Designing a nanobody against a PhzF family protein

The target is a PhzF family phenazine biosynthesis protein from Bacillales, possibly a single domain of it.

Target sequence: MPAYVGQNKWDLLVEVQSEEIVRNLKPDIDSIAQLPVRGVIVTSQSDNSEYDFVSRFFSPAQGLDEDQVTGSAHCCLGPYWKSKLDKSIFIAYQASERGGLLKVEVTENTVKLSGHAVTIFEGT

Starting nanobody, numbered sequentially along the chain: QVQLQESGGGLVQAGGSLRLSCAVSGIDISDADEYWYRQAPGKQRELVAIILPFNFKMYADSAKGRFTISRDNTKNTVYLQMDNLKPEDTAVYYCNAADYAKAYWGQGTQVTVSS

Here is the predicted structure of the unmutated complex.
């Protein structure tokens, strides 16, 4: 996955072993505040056949635009899971109070979320 | 081969503290996910704490505020500091490390908290 690691330079992407971790564990927000990042995207493959992967976003920052965060997170998550699962179309679950299921389609240069396209920046 | 060895368990009175250690060989813990699990008799193994790359930490509700996970990369060792222990914390504690393809488990260390 190193070819697209720079696609979301604001956030760190971390894969964990299970969906339970993503949904249920509580972050130490102070540990994130020590990093030179906006936040951390935590993700796992789903244990549920209804969707392919789950994610949560954690940040010490307040007032972030949730739609922008969803977009930028999935520009990172899409290509990551494409390389891991050998597919380009996903049902993703964003495990937040306002989150839910969304369709993610990954092409060479774009990520589409629930029918809306978001352009991936060219990797460095 | 990857090996994990827990230590630091024992008997402690409620309200007391213990520090568990997990010495890891065969992988570099600075770039890996390191986990502490526990299992009480007759119960399922449950996740207690995680330390992730760049020292990002997560805790189960039962542990947050009382337990602190940490690591020393120079000793390749992961720690779990357990404060304000309660009888319900009695369990065998396991450390777990995951590389790209496989998870590795220690043998466990017994923690017994008396009332």
């Amino acid at each position: 996955m190193p070819a697209y690691v720079g696609q979301n330079k604001w956030d760190l992407l971390v894969e964990v072993q299970s969906e339970e971790i993503v949904r249920n564990l509580k972050p130490d927000i102070d540990s994130i505040a020590q990093l030179p990042v906006r936040g951390v995207i935590v993700t796992s493959q789903s244990d549920n056949s209804e969707y392919d992967f789950v994610s949560r976003f954690f940040s010490p920052a307040q007032g972030l635009d949730e739609d922008q965060v969803t977009g930028s997170a999935h520009c990172c998550l899409g290509p990551y899971w494409k390389s891991k699962l050998d597919k380009s179309i996903f049902i993703a679950y964003q495990a937040s109070e306002r989150g839910g299921l969304l369709k993610v389609e990954v092409t060479e240069n774009t990520v589409k979320l629930s029918g809306h396209a978001v352009t991936i920046f060219e990797g460095t | 081969q990857v090996q994990l060895q827990e230590s630091g368990g024992g008997l402690v009175q409620a309200g007391g503290s213990l520090r568990l250690s997990c010495a890891v060989s065969g992988i570099d813990i600075s770039d890996a996910d390191e986990y502490w699990y526990r299992q009480a008799p007759g119960k399922q193994r449950e996740l207690v704490a995680i330390i992730l790359p760049f020292n990002f930490k997560m805790y189960a509700d039962s542990a947050k505020g009382r337990f602190t996970i940490s690591r020393d990369n120079t000793k390749n060792t992961v720690y779990l500091q357990m404060d304000n222990l309660k009888p319900e914390d009695t369990a065998v504690y396991y450390c777990n490390a995951a590389d790209y393809a496989k998870a590795y488990w220690g043998q466990g260390t017994q923690v017994t908290v008396s009332s």

Every structure and binding outcome described here is predicted by computer, and none has been measured.

1. Q: In the binder's CDR2, K57 hydrogen-bonds through its backbone to target D28 and S31. What does K57M do? A: The modelled interaction gets weaker. Methionine keeps the D28 bond and rests against that residue, but the S31 bond disappears. Lysine's positive charge may also suit the acidic D28, although no salt bridge is seen.

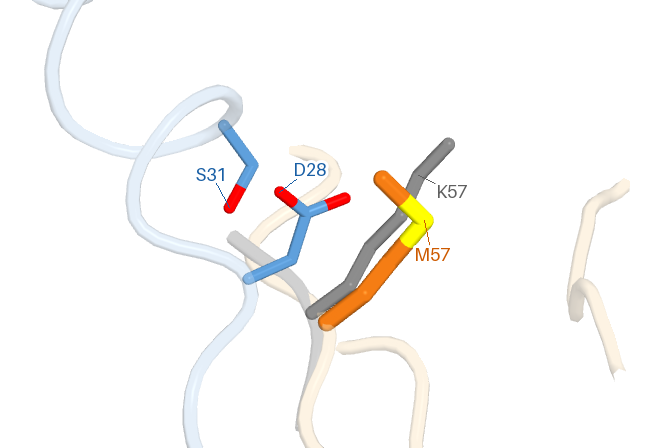
K57M near target D28 and S31, with the old side chain gray, the new one orange and target residues blue. The close-ups each come from a single predicted structure, whose polar contacts are dashed; the description keeps to bonds found in a majority of the models.

2. Q: Binder Y35, in CDR1, bonds to the backbone of target Q17 and touches Q17 and I21. What if Y35H is combined with K57W, beside target D28? A: The pair is predicted to be very harmful. The binder cannot be placed reliably, so contacts offer no explanation, and either mutation could be responsible.

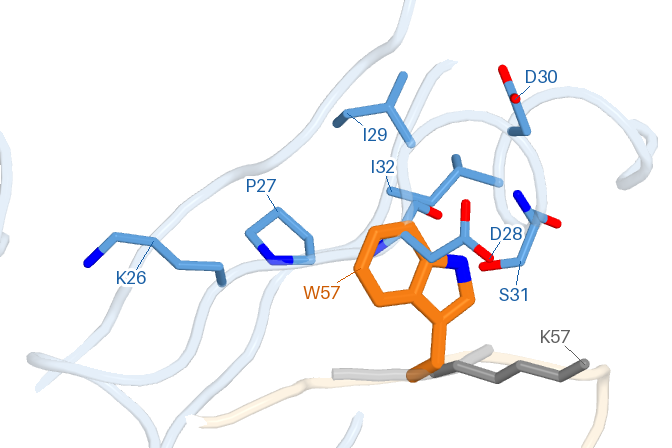
K57W laid onto the baseline pose, beside target residues K26 through I32.

3. Q: How does K57T fare at the position that bonds to target D28 and S31? A: It is expected to hurt. The D28 bond survives, but the S31 bond goes, as does the one from binder Y35 to target Q17. Losing the positive charge may again contribute.

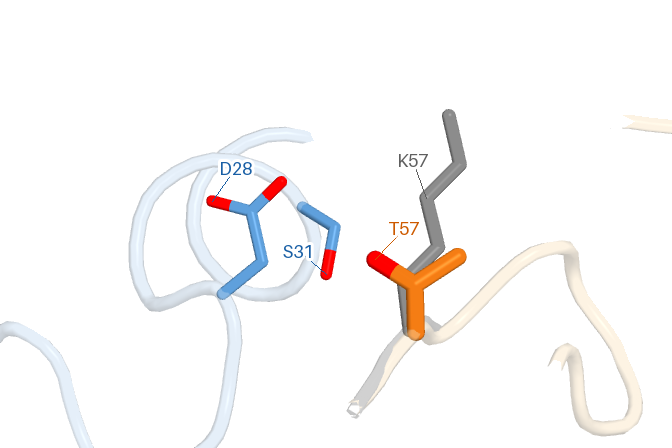
K57T with target D28 and S31.

4. Q: Binder N55 only grazes target S31. What happens when N55H accompanies K57I, at the position bonded to target D28 and S31? A: This variant is predicted to be deleterious. I57 keeps both backbone bonds and leans on D28, while binder F54 loses target L35. Preserving those bonds is apparently not enough, which fits a role for lysine itself, though N55H may share the blame.

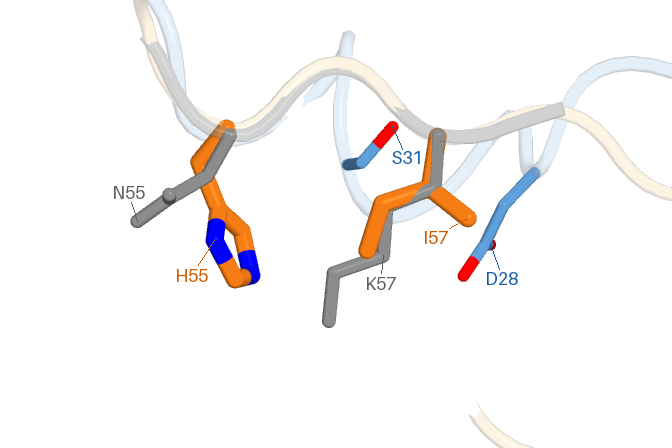
K57I and N55H with target D28 and S31.

5. Q: Binder F54, in CDR2, lies against target L12 and L35. What follows from F54S? A: The modelled interaction weakens. No dependable pose emerges, but a small polar serine probably cannot cover two leucines as the ring does.

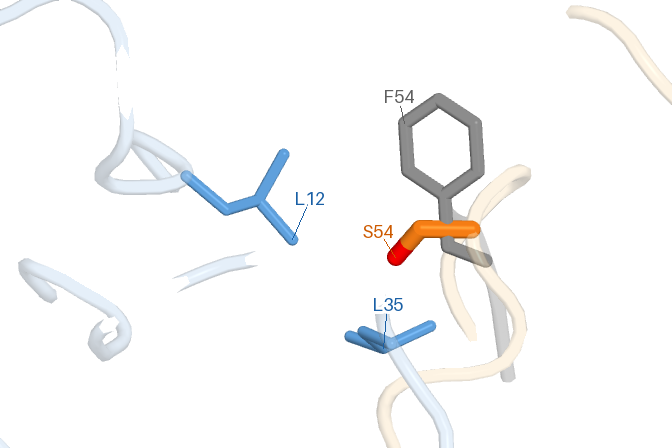
F54S with target L12 and L35.

6. Q: Suppose F54R replaces the ring on target L12 and L35, while K57T replaces the lysine by D28 and S31. What then? A: Together they are expected to hurt badly, and the binding geometry is unresolved. K57T alone costs less, so arginine appears to add to the damage in this setting.

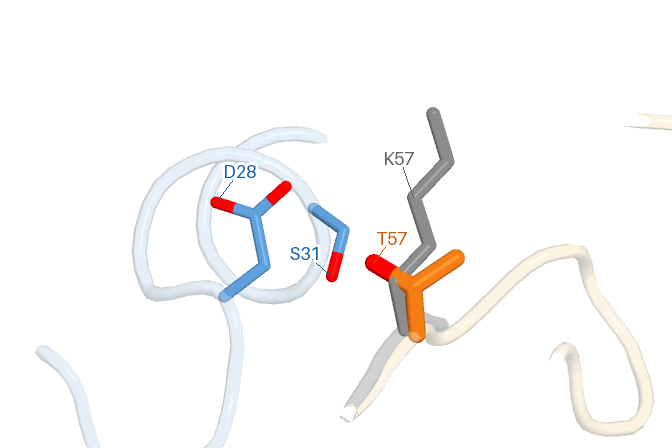
The K57T mutation of this pair, near target D28 and S31.

7. Q: Binder Y59 pairs its backbone with that of target K26. What is the effect of Y59L? A: The modelled interaction gets much weaker, with no trustworthy pose to inspect. Leucine has the same backbone groups, so the tyrosine side chain may matter indirectly, perhaps by bracing this stretch of CDR2.

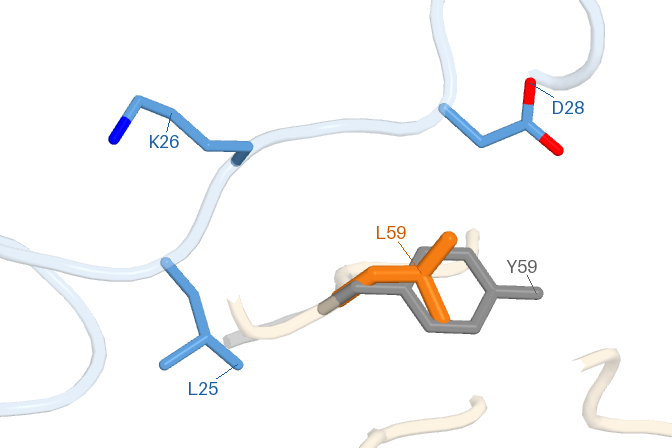
Y59L with target L25, K26 and D28.

8. Q: What about N55S, where the binder's asparagine just brushes target S31? A: It is predicted to be neutral, and the baseline keeps N55. Serine makes the same glancing contact, suggesting that neither side chain contributes much.

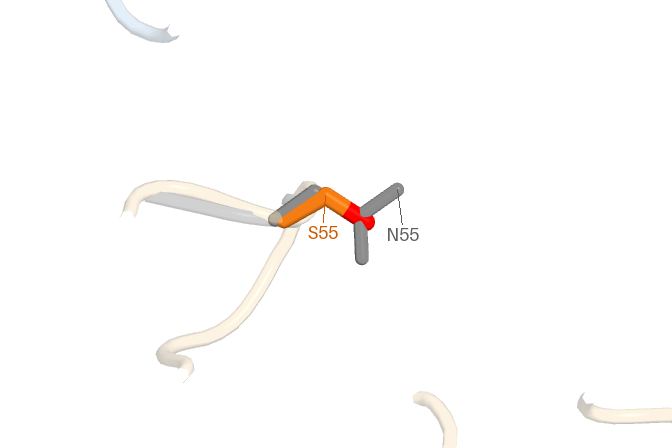
N55S, with no target residue close enough to be drawn.

9. Q: Binder M58 nestles among target L25, P27 and F58. How does M58Q do alongside F54S, which removes the ring from target L12 and L35? A: The combination is predicted to be strongly deleterious, and its placement is uncertain. It fares worse than F54S alone, plausibly because glutamine brings a polar amide into a hydrophobic patch.

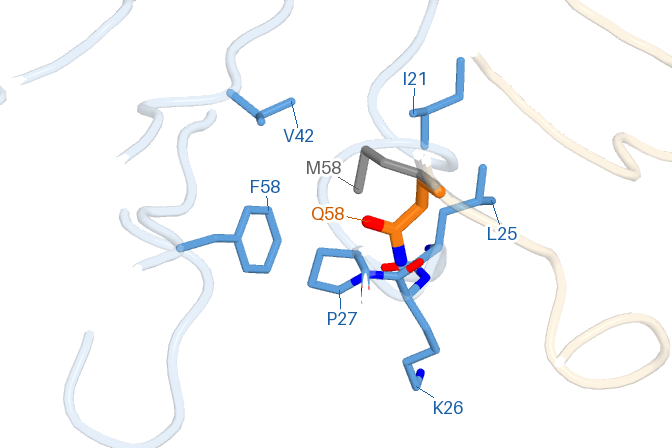
M58Q laid onto the baseline pose, with target residues including L25, P27, V42 and F58.

10. Q: What does Y59R do at the backbone pairing with target K26? A: It is expected to hurt. The pairing persists and binder Y100 gains contact with target K84, but binder K64 loses its bond to the backbone of target P27. Long, flat-tipped arginine may replace part of tyrosine's bracing, more than leucine can.

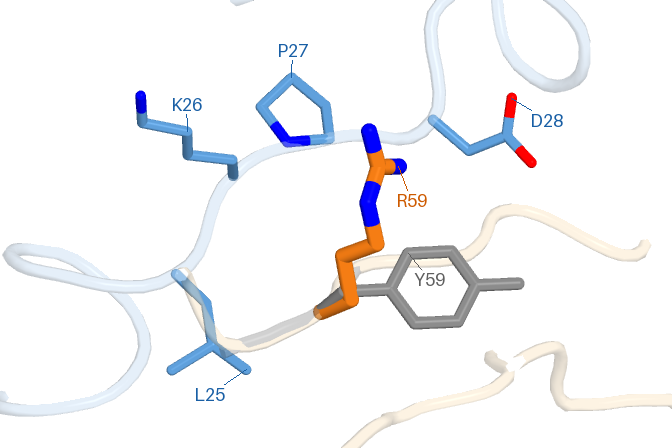
Y59R with target L25, K26, P27 and D28.

11. Q: Binder K57 and Y59 make backbone bonds to target D28 and K26, respectively. What comes of K57Y with Y59T? A: The modelled interaction becomes far weaker. There are no reliable contacts to read, though disturbing both positions could misalign the backbone that makes these bonds.

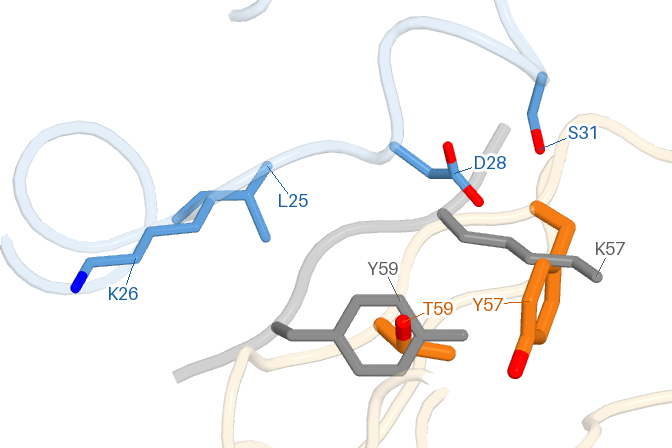
K57Y and Y59T with target L25, K26, D28 and S31.

12. Q: Binder F56 sits among target P27, I32, V40 and V42. What if F56R joins Y59R, at the pairing with target K26? A: This is predicted to be very harmful, more so than Y59R alone. The complex has no convincing arrangement, but burying a charge among nonpolar side chains is a likely extra cost.

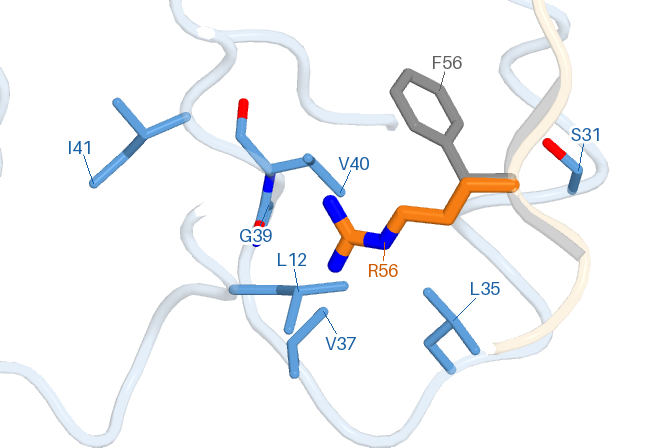
F56R laid onto the baseline pose, with target residues including L12, S31, L35 and V40.

13. Q: Binder M58 touches target L25, P27 and F58, and its neighbor Y59 bonds to target K26. How do M58I and Y59D fare together? A: They are expected to hurt greatly. The pose is too uncertain to explain why, and the pair does not reveal what isoleucine would do alone.

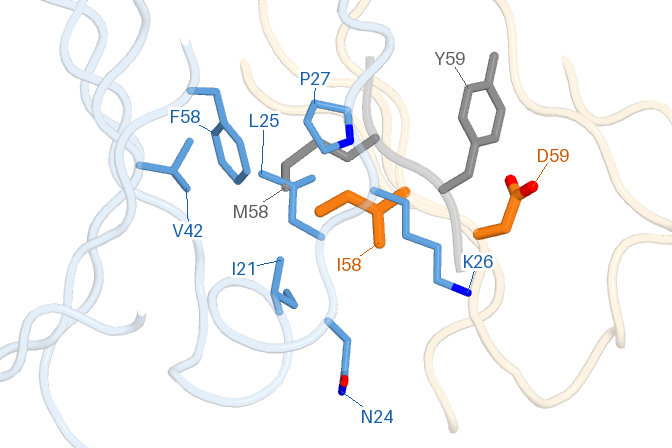
M58I and Y59D with target residues including L25, K26, P27 and F58.

14. Q: Binder D33, in CDR1, skims target E15 and V16, while Y100, in CDR3, has no consistent contact. What do D33E and Y100P bring? A: The modelled interaction gets stronger, and both enter the baseline. E33 lightly touches target A3 and V14 through Q17, P100 grazes target P2, and binder P53 now meets target V5. Glutamate's longer reach or a stiffer CDR3 could help, but the two effects are not separated.

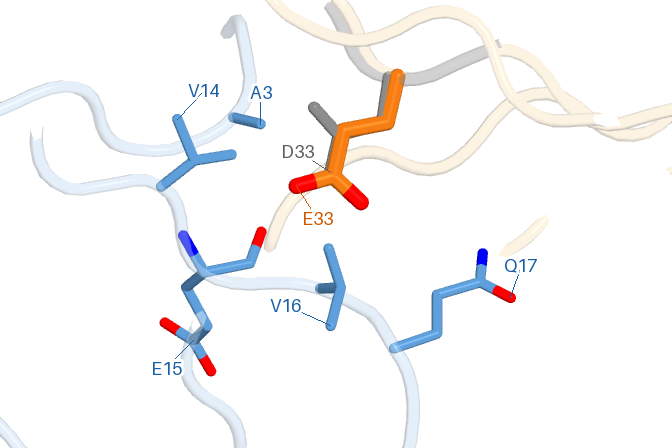
D33E with target A3, V14, E15, V16 and Q17.

15. Q: In this baseline, binder E33 skims the target around E15, F54 covers target V5, L12 and L35, and M58 touches target L25 and F58. What results from E33D, F54A and M58F? A: The trio is predicted to be highly deleterious, leaving no credible pose. Alanine may be too small at 54, as serine seems to be, but either other mutation could contribute.

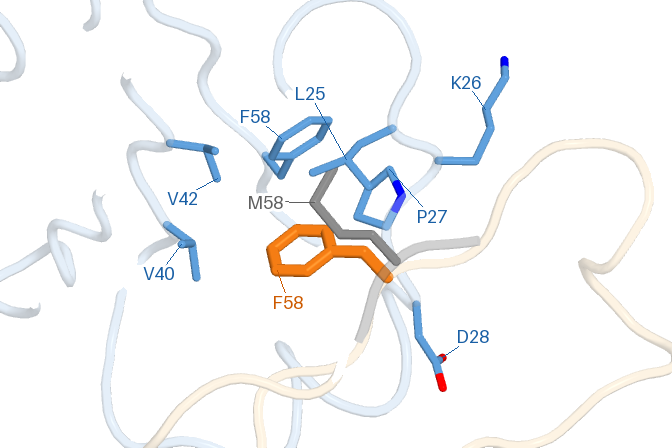
Binder M58F with target residues including L25, P27, V42 and F58.

16. Q: What does Y59D do by itself, where the binder's backbone meets target K26? A: A much weaker modelled interaction results. Its contacts cannot be determined, but a short, charged aspartate would be a poor substitute if tyrosine's ring supports the local fold.

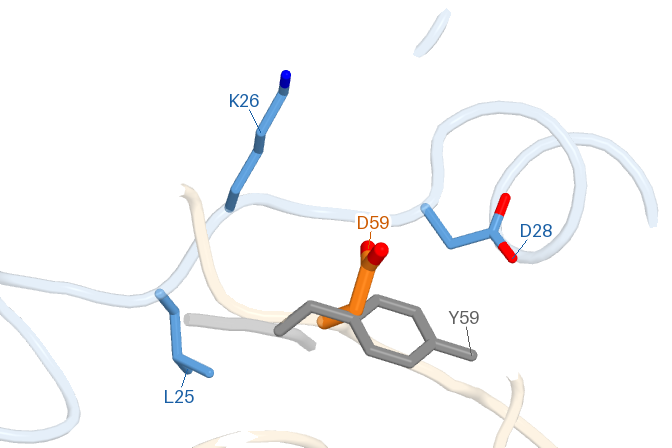
Y59D with target L25, K26 and D28.

17. Q: Binder A98, in CDR3, rests on target Q17. How does A98D turn out? A: It is predicted to be beneficial and joins the baseline. Aspartate only brushes Q17, while new contacts link binder E33 to target V14, P53 to L12, and F54 to P36. Binder I50 lets go of target I21 and L25, and L52 eases off target V16. The binder seems to shift, and no single contact explains the gain.

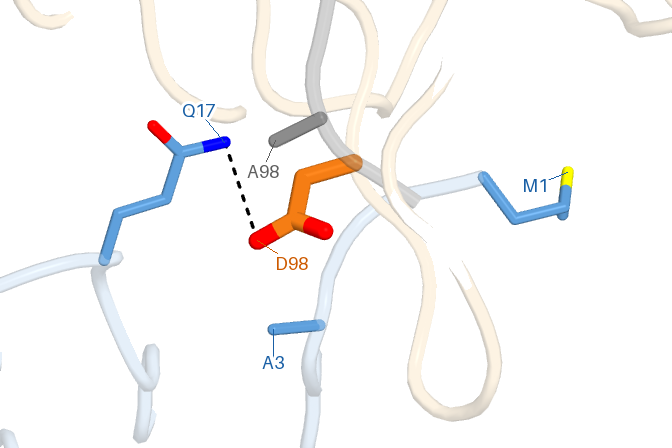
A98D with target M1, A3 and Q17.

18. Q: Binder E33 now lies against target P2 and V14, and binder P53 against target L12 and V14. What happens with E33D and P53S? A: They are expected to hurt severely. D33 touches target A3 and bonds to its backbone, while S53 merely grazes target V5. Binder D98 gains a bond to target M1, and I50 and F54 regain target L25 and V5, but binder Y35 and Y37 both lose their hydrogen bonds to target Q17. Those losses, along with proline's packing, probably outweigh the gains.

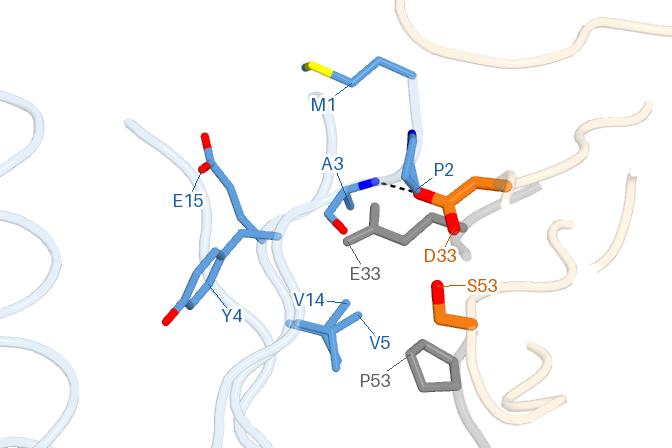
E33D and P53S with target M1 through V5, V14 and E15.

19. Q: Binder L52 only just reaches target V14, V16 and V42, F54 contacts target L12, P36 and V37, and K102 has no regular partner. What do L52F, F54R and K102G do together? A: They are predicted to be helpful, and all three are kept. F52 presses against target V14 and V16, and R54 against L12 and L35. Binder Y37, I50 and F56 gain target I21, L25 and L12, respectively, while E33, P53 and F56 lose V14, L12 and P27. The larger ring at 52 may fill spare room, and arginine's hydrocarbon stem may cover the leucines. F54R appears harmful in variant 6, however, so its effect probably depends on context, and no one mutation can take the credit.

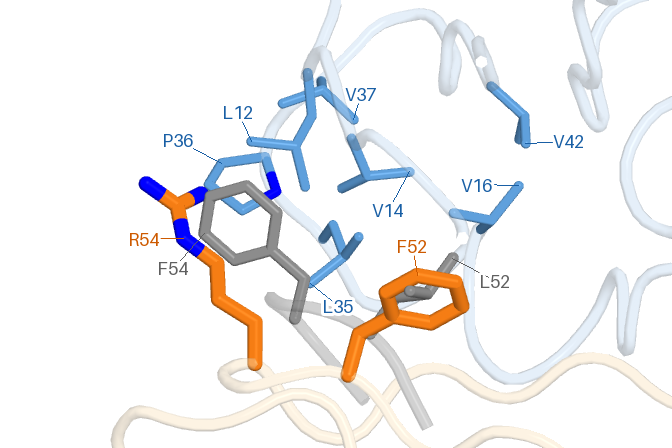
F54R and L52F with target residues including L12, V14, V16 and L35.

The best design is variant 19, which carries D33E, L52F, F54R, A98D, Y100P and K102G. Its modelled interaction is far stronger than that of the starting nanobody, and its interface is predicted with confidence.

Final sequence: QVQLQESGGGLVQAGGSLRLSCAVSGIDISDAEEYWYRQAPGKQRELVAIIFPRNFKMYADSAKGRFTISRDNTKNTVYLQMDNLKPEDTAVYYCNADDPAGAYWGQGTQVTVSS

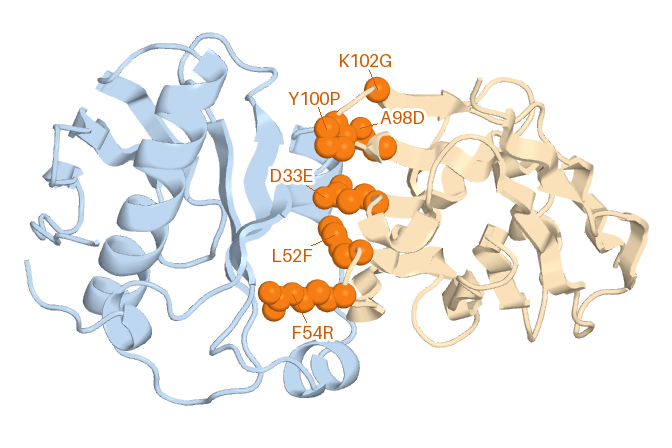
The whole final complex, with the target pale blue, the binder pale orange and side chains that differ from the start as orange spheres.

What does this target want from a binder? The predictions favor nonpolar side chains over its hydrophobic surface: binder F52 on target V14 and V16, F56 among target L12, I32, L35 and V40, M58 against target L25, P27, V42 and F58, and L47 and I50 beside target L25. They also favor hydrogen bonds around target Q17, supplied in the final design by binder Y35, Y37, N96 and D98. Binder K57 and Y59 pair with target D28 and K26 through the backbone, yet every variant that replaces either does worse.

At binder position 54, a large side chain is preferred, either phenylalanine or, in the final context, arginine. Only A98D is predicted to help in isolation, so E33 with P100, and F52 with R54 and G102, are supported as sets. Position 55 tolerates serine. The predictions argue against a small residue at 54, a charge at 56, a polar side chain at 58, and combinations that pull the two tyrosines away from target Q17.